Scientist: The target's chain ends in an arginine, and that terminal residue lies within the site we care about, close to several other arginines. The target is an ArpU family transcriptional regulator from Weissella, possibly one domain of it. The binder is a 92-residue minibinder that meets the target with three helices. Here are the two starting sequences.

Target: MVLLDTDKRVLNRRATIANVREFFEKEWPTIRAQARVSWAGTKSPVISGMPRASMVGNANDDKFSAHAQATKWVDGVIQACQGMTQLHRHFLELRYFKDMEWLDIEALTDYSTRRGEQIINEAFVMFAYGFIDTYDFRVWR
Starting binder: SAEEEIKEFANELNSLMMDEEVTAFNDKNPKIDDKMSDVEDILEDLLDKVFEGISEKELKKKYKKVKKDIKQFFKEFKKEFKKFLKEVKKSQ

Co-folded model of the target and the binder:
Amino acid sequence: MVLLDTDKRVLNRRATIANVREFFEKEWPTIRAQARVSWAGTKSPVISGMPRASMVGNANDDKFSAHAQATKWVDGVIQACQGMTQLHRHFLELRYFKDMEWLDIEALTDYSTRRGEQIINEAFVMFAYGFIDTYDFRVWR
Amino acid sequence: SAEEEIKEFANELNSLMMDEEVTAFNDKNPKIDDKMSDVEDILEDLLDKVFEGISEKELKKKYKKVKKDIKQFFKEFKKEFKKFLKEVKKSQ
Repeated sequence: MVLLDTDKRVLNRRATIANVREFFEKEWPTIRAQARVSWAGTKSPVISGMPRASMVGNANDDKFSAHAQATKWVDGVIQACQGMTQLHRHFLELRYFKDMEWLDIEALTDYSTRRGEQIINEAFVMFAYGFIDTYDFRVWR
Repeated sequence: SAEEEIKEFANELNSLMMDEEVTAFNDKNPKIDDKMSDVEDILEDLLDKVFEGISEKELKKKYKKVKKDIKQFFKEFKKEFKKFLKEVKKSQ
């Protein structure tokens, strides 16, 4: 299905891609950790090894609010990724969920790095449209 | 106007680049995929200049140099994509 913007505005594709790239490079690893630490609660050495009672009185509201925000963002990311094609989702997962280097991605997929980066850029635009219920990374001209 | 034509091409290209069937077509047609990327770059460069305040006269001059290439790409793409869709339907 072709995604149509009913507004007469024109998307700034380069700026939109830059916003989403920054999110996946700078914020996504922390968001994943905060949601998993708070949501799963079992695999983080910091949370397992730290008495939670010593933190309850002073940081409980901040920690609970950060976990709720992280869970909302993770849910949004999952939803946005479900809306893209299998090829685009596959490359996004390899690069930003499994943190594979491009040399390894080339070997696994038999796609060149250049082609893979084009697919990632397309995936970032798709992500921006699918993520608007959580945050709007789109930049309009 | 040149600005309106450029915006229409950019919106059409953006929609194509997110389409599932177009993605499948481009994967099997790398030369057309490369031309699509080239047209994207041309359109984004022109739109950057519009946003930066280029005069209509200068924009029209720059657009005239690339207008034929943009139109030829869309004509070629639509023709070949239509053939691709017919082939997909025949295999169903």

That last arginine is the target's R141. R13, R14, R114 and R115 are also in the site, alongside an acid, E122, and a greasier patch formed by V125, M126 and Y129. I'll ask about one step at a time, each tried on the best design so far, which I'll call the parent sequence. Everything here, structures and outcomes alike, comes from computer models, and no experiment has tested any of it.

First, the binder's helix 3. Does the D33S edit make the binder stick better to the target?

Colleague: Yes, it is predicted to improve binding, so D33S joins the parent sequence. D33 forms a salt bridge with the target's R115 but also sits near E122, another negative charge. S33 makes only slight contact with R115 and Q118. Losing the repulsion from E122 probably outweighs losing the salt bridge.

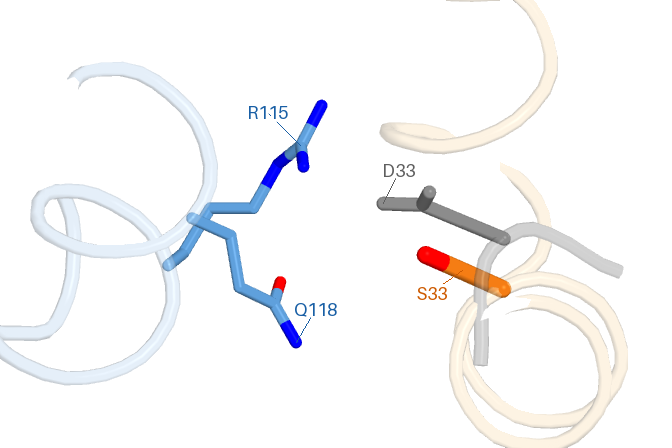
Close-up of D33S, with the old side chain in gray, the new one in orange and the target's R115 and Q118 in blue. The close-ups each come from a single predicted structure, whose polar contacts are dashed; the text counts only contacts that most of the models share.

Scientist: Further along helix 3, does F51D improve binding to the target?

Colleague: Yes, by prediction, and it is carried forward. F51 has no lasting contact with the target, whereas D51 packs against R141 and forms a salt bridge with it. The likely reason is simple charge pairing, gained where the phenylalanine was contributing nothing.

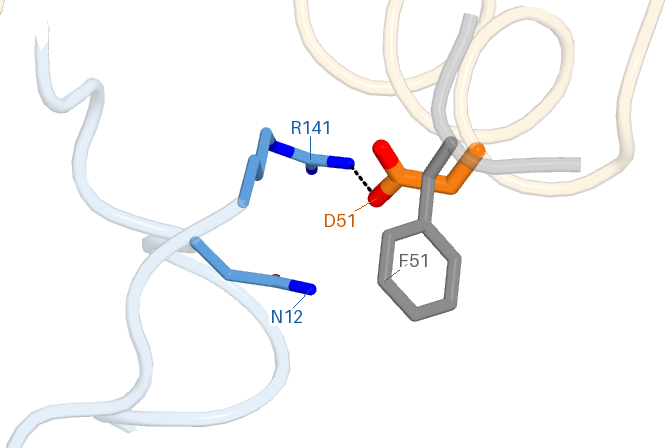
Close-up of F51D, with the target's N12 and R141.

Scientist: Now helix 2. Would the D27T variant bind the target less well than the parent sequence?

Colleague: No, about as well in the model, so the parent stays as it is. D27 hydrogen-bonds to the target's Y111, packs on it, and pairs with R115. T27 still packs on Y111 and hydrogen-bonds to R115. Threonine gives up the charge but stays polar, which may be enough here.

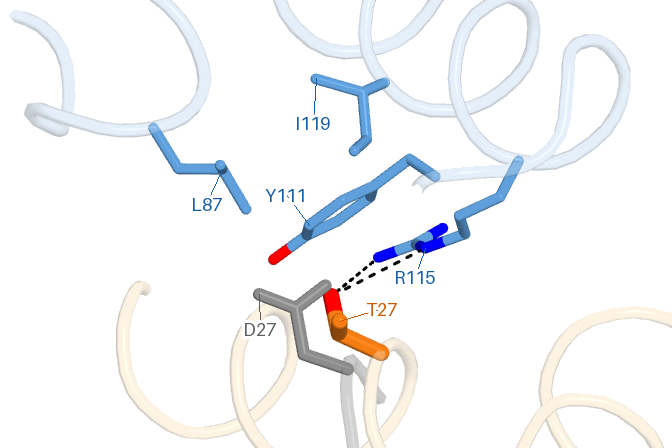
Close-up of D27T, with the target's L87, Y111, R115 and I119.

Scientist: On helix 1, does N14W make the binder stick better?

Colleague: No, predicted binding stays roughly where it was, and the edit is not kept. N14 hydrogen-bonds to the target's R13 and Y129. W14 loses both bonds, packs on L11 and R13, and hydrogen-bonds to the backbone of L11. The larger aromatic surface seems to make up for the lost polar contacts, without adding anything beyond that.

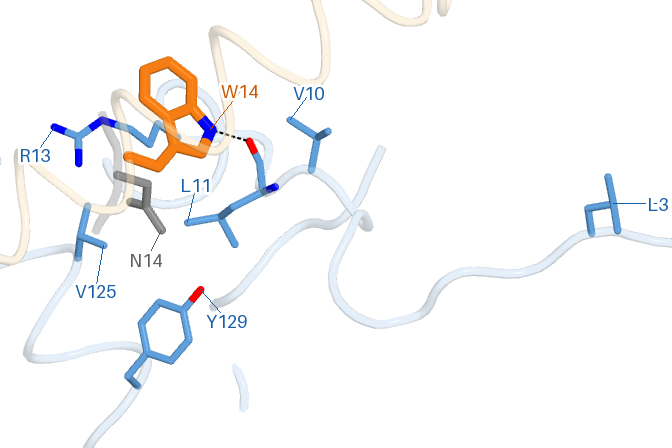
Close-up of N14W, with the target's L3, V10, L11, R13, V125 and Y129.

Scientist: Does T23L, on helix 2, improve binding?

Colleague: No, it's roughly neutral in the predictions, and T23 stays. T23 packs on the target's H88, while L23 reaches T85, H88 and M126. The contacts alone don't explain why the wider packing brings no gain.

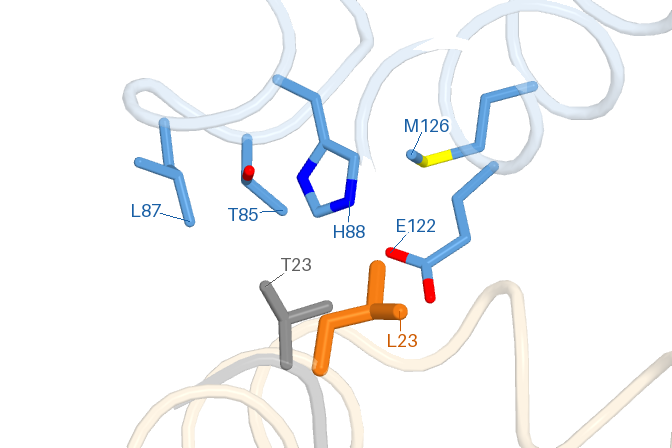
Close-up of T23L, with the target's T85, L87, H88, E122 and M126.

Scientist: Next, two edits together on helix 1, N11S + M18E. Would that variant bind less well than the parent sequence?

Colleague: Yes, far less well by prediction, so neither edit is kept. M18 packs on V125, M126 and Y129, but E18 keeps only M126. N11 touches R9, V10 and L11 lightly, and S11 has no lasting contact. N14 also loses its hydrogen bond to Y129. A charge placed against a greasy patch is the likelier culprit, though the two edits were never separated.

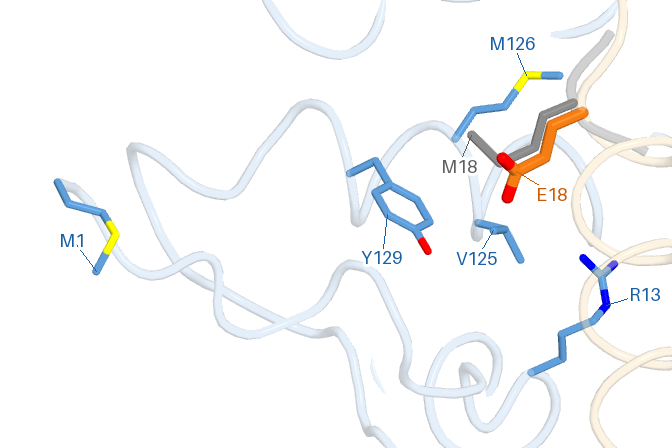
Close-up of M18E, with the target's M1, R13, V125, M126 and Y129.

Scientist: Another pair, this time on helix 3: E40R + D51H. Does it make the binder stick better?

Colleague: No, it makes predicted binding much worse, and the parent is unchanged. E40 pairs with the target's R13, whereas R40 puts a second positive charge beside it. D51 loses its salt bridge with R141, since H51 makes no steady contact. Both changes remove a negative charge that faces an arginine, which probably explains the drop, but their shares can't be told apart.

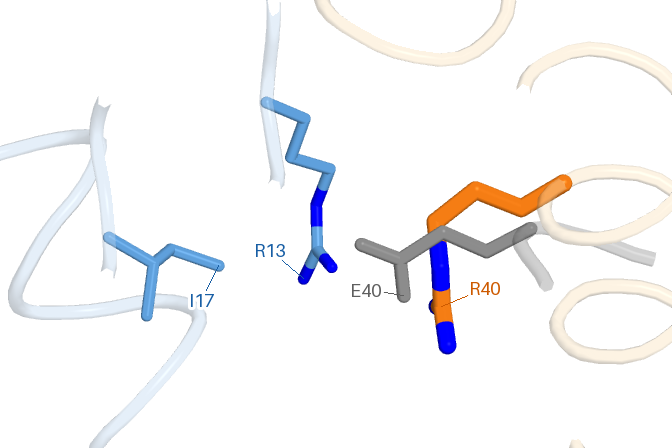
Close-up of E40R, with the target's R13 and I17.

Scientist: Back on helix 2, does D27R improve binding?

Colleague: No, it's predicted to be roughly neutral, and D27 stays. R27 keeps a hydrogen bond to Y111 but loses the packing there and the salt bridge with R115. Elsewhere, T23 gains packing on L87 and M18 loses V125. Since both threonine and arginine are tolerated here, the negative charge of D27 seems to matter little.

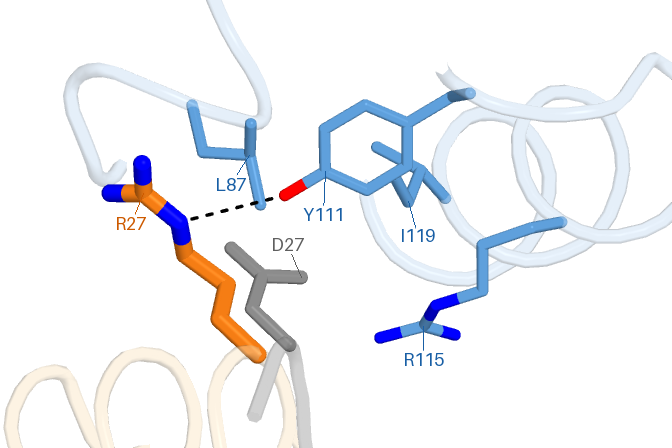
Close-up of D27R, with the target's L87, Y111, R115 and I119.

Scientist: Would N11D + D48P, on helices 1 and 3, bind less well than the parent sequence?

Colleague: Yes, less well in the model, so it is dropped. D11 packs on the target's V10. D48 holds salt bridges with R14 and R141, and P48 keeps only a light touch on R141. N14 also swaps its bonds to R13 and Y129 for one to the backbone of L11. Losing the charge at 48 is a plausible cause, but the pair was only tried together.

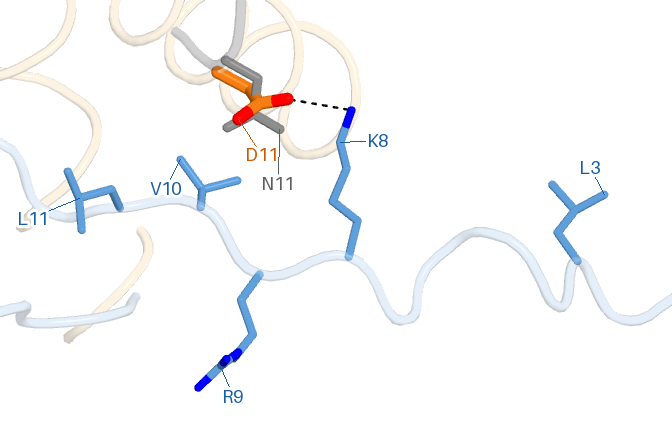
Close-up of N11D, with the target's L3, K8, R9, V10 and L11.

Scientist: What about shortening an acid on helix 3: does E44D make the binder stick better?

Colleague: No, predicted binding stays about level, and E44 remains. E44 hydrogen-bonds to the backbone of R13 and R14, packs on both, and pairs with R141. D44 keeps the salt bridge with R141 and the packing on R14, but loses the rest. Keeping the charge near R141 may be what limits the cost.

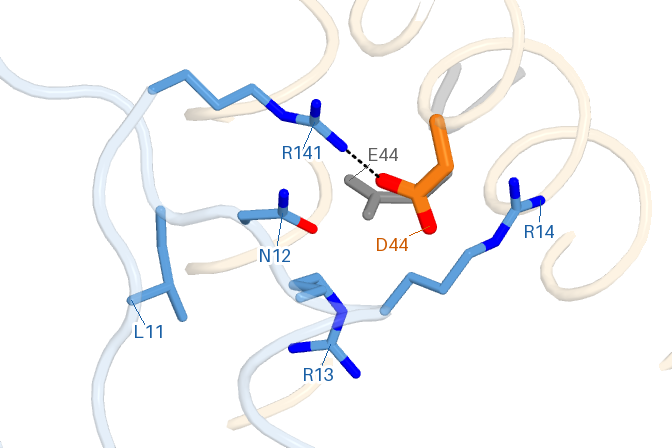
Close-up of E44D, with the target's L11, N12, R13, R14 and R141.

Scientist: Does N11Y + S33N, on helices 1 and 3, improve binding?

Colleague: Yes, by prediction, and both edits enter the parent sequence. Y11 packs on the target's K8, where N11 had only light contacts. S33 hydrogen-bonds to R115, and N33 bonds to Q118 instead. T23 gains hydrogen bonds to R115, through its backbone, and to E122, while D51 keeps its salt bridge with R141 but loses the packing. Tyrosine's larger surface may help, but nothing here isolates either edit.

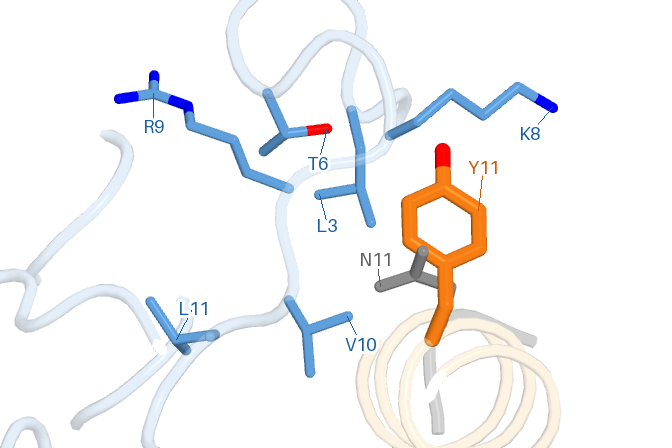
Close-up of N11Y, with the target's L3, T6, K8, R9, V10 and L11.

Scientist: With that as the parent, would M17W, on helix 1, bind less well?

Colleague: No, about as well in the model, so M17 stays. M17 packs on the target's R13, and W17 packs on both R13 and E122. Meanwhile N14 loses its bonds to R13 and Y129 and picks up one to the backbone of L11. The added aromatic contact is probably offset by those losses.

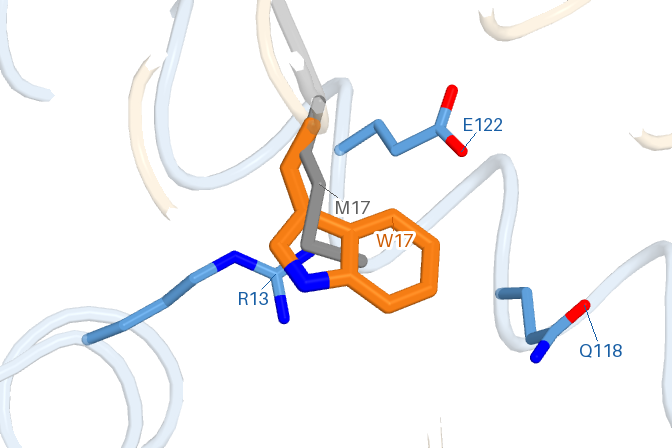
Close-up of M17W, with the target's R13, Q118 and E122.

Scientist: On helix 3, does D34S make the binder stick better?

Colleague: No, predicted binding hardly moves, and D34 is retained. D34 pairs with the target's R114, and S34 only brushes it. S37 gains a hydrogen bond to Q118 while T23 loses one to E122. The salt bridge with R114 seems to contribute little.

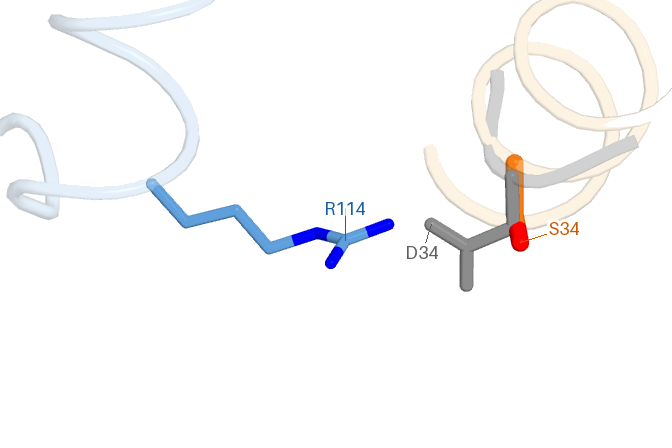
Close-up of D34S, with the target's R114.

Scientist: Does E40D improve binding?

Colleague: No, it's predicted to be roughly neutral, so E40 stays. Either acid forms a salt bridge with the target's R13. The shorter side chain keeps the same charge, which would account for the level result.

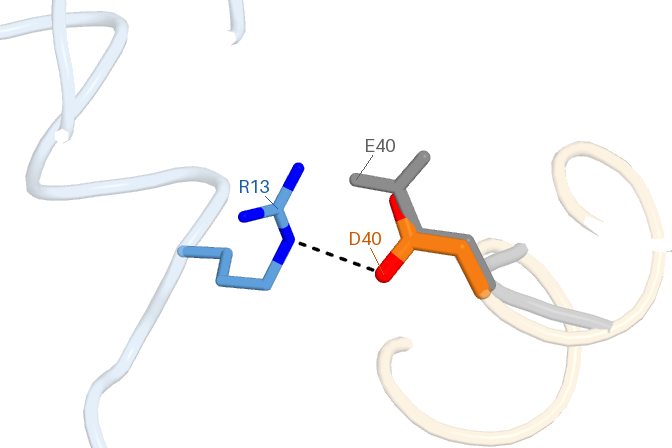
Close-up of E40D, with the target's R13.

Scientist: One turn or so along helix 3, would D41W bind less well than the parent sequence?

Colleague: No, about equally well by prediction, and D41 is kept. D41 has a salt bridge with the target's R14. With W41, the contact is a hydrogen bond from the binder's backbone to R14, so the tryptophan side chain isn't what holds it. D45 and D48 also pair with R14 in the parent, which may be why this charge can be spared.

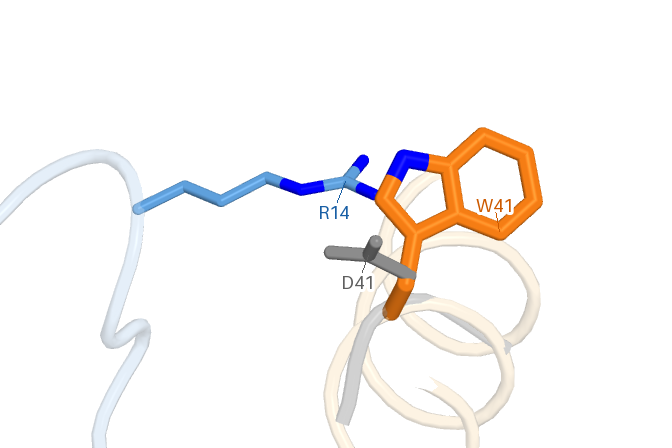
Close-up of D41W, with the target's R14.

Scientist: Does E44Q make the binder stick better?

Colleague: No, predicted binding stays roughly the same, and E44 stays. Q44 packs on the target's R14 and replaces the salt bridge with R141 by a hydrogen bond. It loses the bonds to the backbone of R13 and R14. So the charge isn't essential here after all; a polar side chain that still reaches R141 seems to suffice.

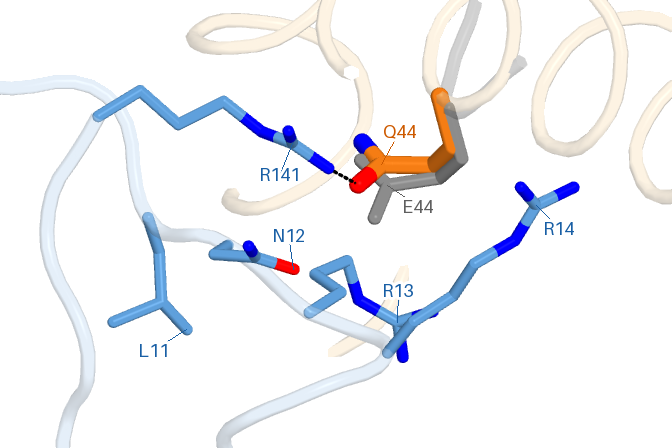
Close-up of E44Q, with the target's L11, N12, R13, R14 and R141.

Scientist: Does D34K + S37I, both on helix 3, improve binding?

Colleague: No, it's roughly neutral in the predictions, and neither edit is kept. K34 sits near the target's R114, positive beside positive, and I37 packs on Q118, which S37 barely meets. T23 loses its bond to E122. The new packing might offset the repulsion, or position 34 might simply matter little, as D34S suggests.

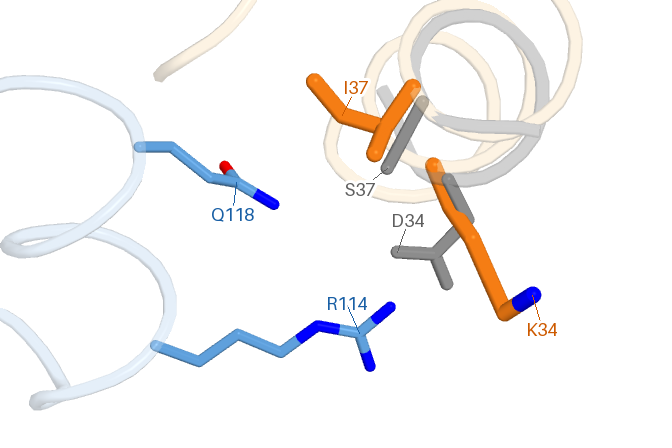
Close-up of D34K and S37I, with the target's R114 and Q118.

Scientist: Would N33K + D45I, again on helix 3, bind less well than the parent sequence?

Colleague: Yes, less well by prediction, so the parent holds. K33 pairs with the target's E122 and packs on Q118, but lies close to the positive R115. I45 barely meets R14, where D45 had a salt bridge. T23 also loses its bonds to R115 and E122. Unfavorable charge changes at both positions may contribute, and the step can't divide the blame.

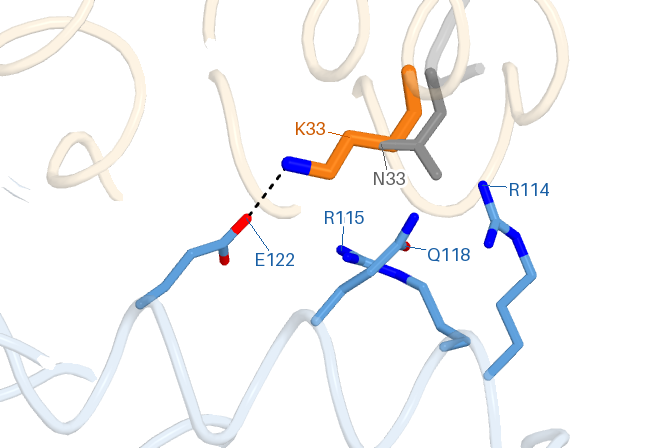
Close-up of N33K, with the target's R114, R115, Q118 and E122.

Scientist: And T23Q + D51E, on helices 2 and 3: does it make the binder stick better?

Colleague: No, it makes predicted binding worse, and the parent is unchanged. Q23 packs on T85, H88 and M126 but loses T23's hydrogen bonds to R115 and E122. E51 still pairs with R141, though L47 loses its backbone bond to that residue. Because the charge at 51 survives, the change at 23 is the likelier cause, but that isn't isolated.

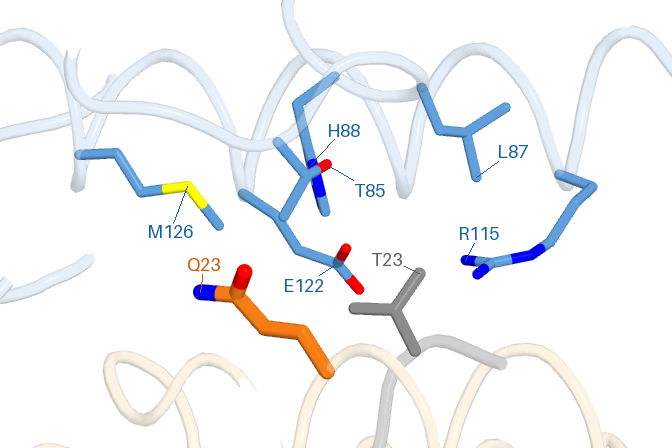
Close-up of T23Q, with the target's T85, L87, H88, R115, E122 and M126.

Scientist: So which design stands as the overall best?

Colleague: The parent set by N11Y + S33N. It differs from the starting binder by N11Y, D33N and F51D, and is predicted to bind far better.

Final binder: SAEEEIKEFAYELNSLMMDEEVTAFNDKNPKINDKMSDVEDILEDLLDKVDEGISEKELKKKYKKVKKDIKQFFKEFKKEFKKFLKEVKKSQ

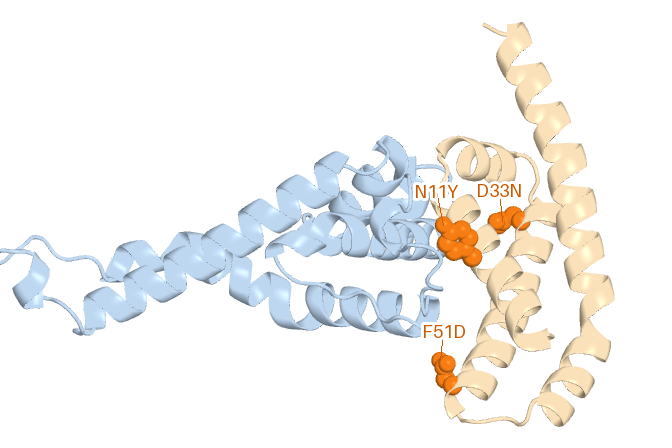
The whole final complex, with the target in pale blue, the binder in pale orange, and the side chains that differ from the start as orange spheres.

Scientist: What does this target want from a binder, then?

Colleague: The predictions favor an acidic face on helix 3 against the target's arginines. D51 is the clearest case: adding it beside R141 helps on its own. At 40, either acid serves opposite R13, and an arginine there is best avoided, though it was only tested alongside D51H. D45 and D48 look worth keeping for R14 and R141, with the same doubt, since their replacements came in pairs. Not every acid counts equally: 27, 34, 41 and 44 all tolerate uncharged replacements.

Position 33 lies between R115 and E122, and favors a small, neutral, polar side chain. Serine beats aspartate there, asparagine arrives in a winning pair, and lysine appears in a losing one.

On helix 1, keep M18 greasy against V125, M126 and Y129, and avoid a charge there. Y11 looks useful over K8, though its share of the gain is unproven. Positions 14 and 17 accept tryptophan without benefit. On helix 2, T23 can stay: leucine only matched it in an earlier parent, and glutamine came with a loss. More contact alone isn't a reliable guide; the predictions favor matching charge and polarity to what each side chain faces.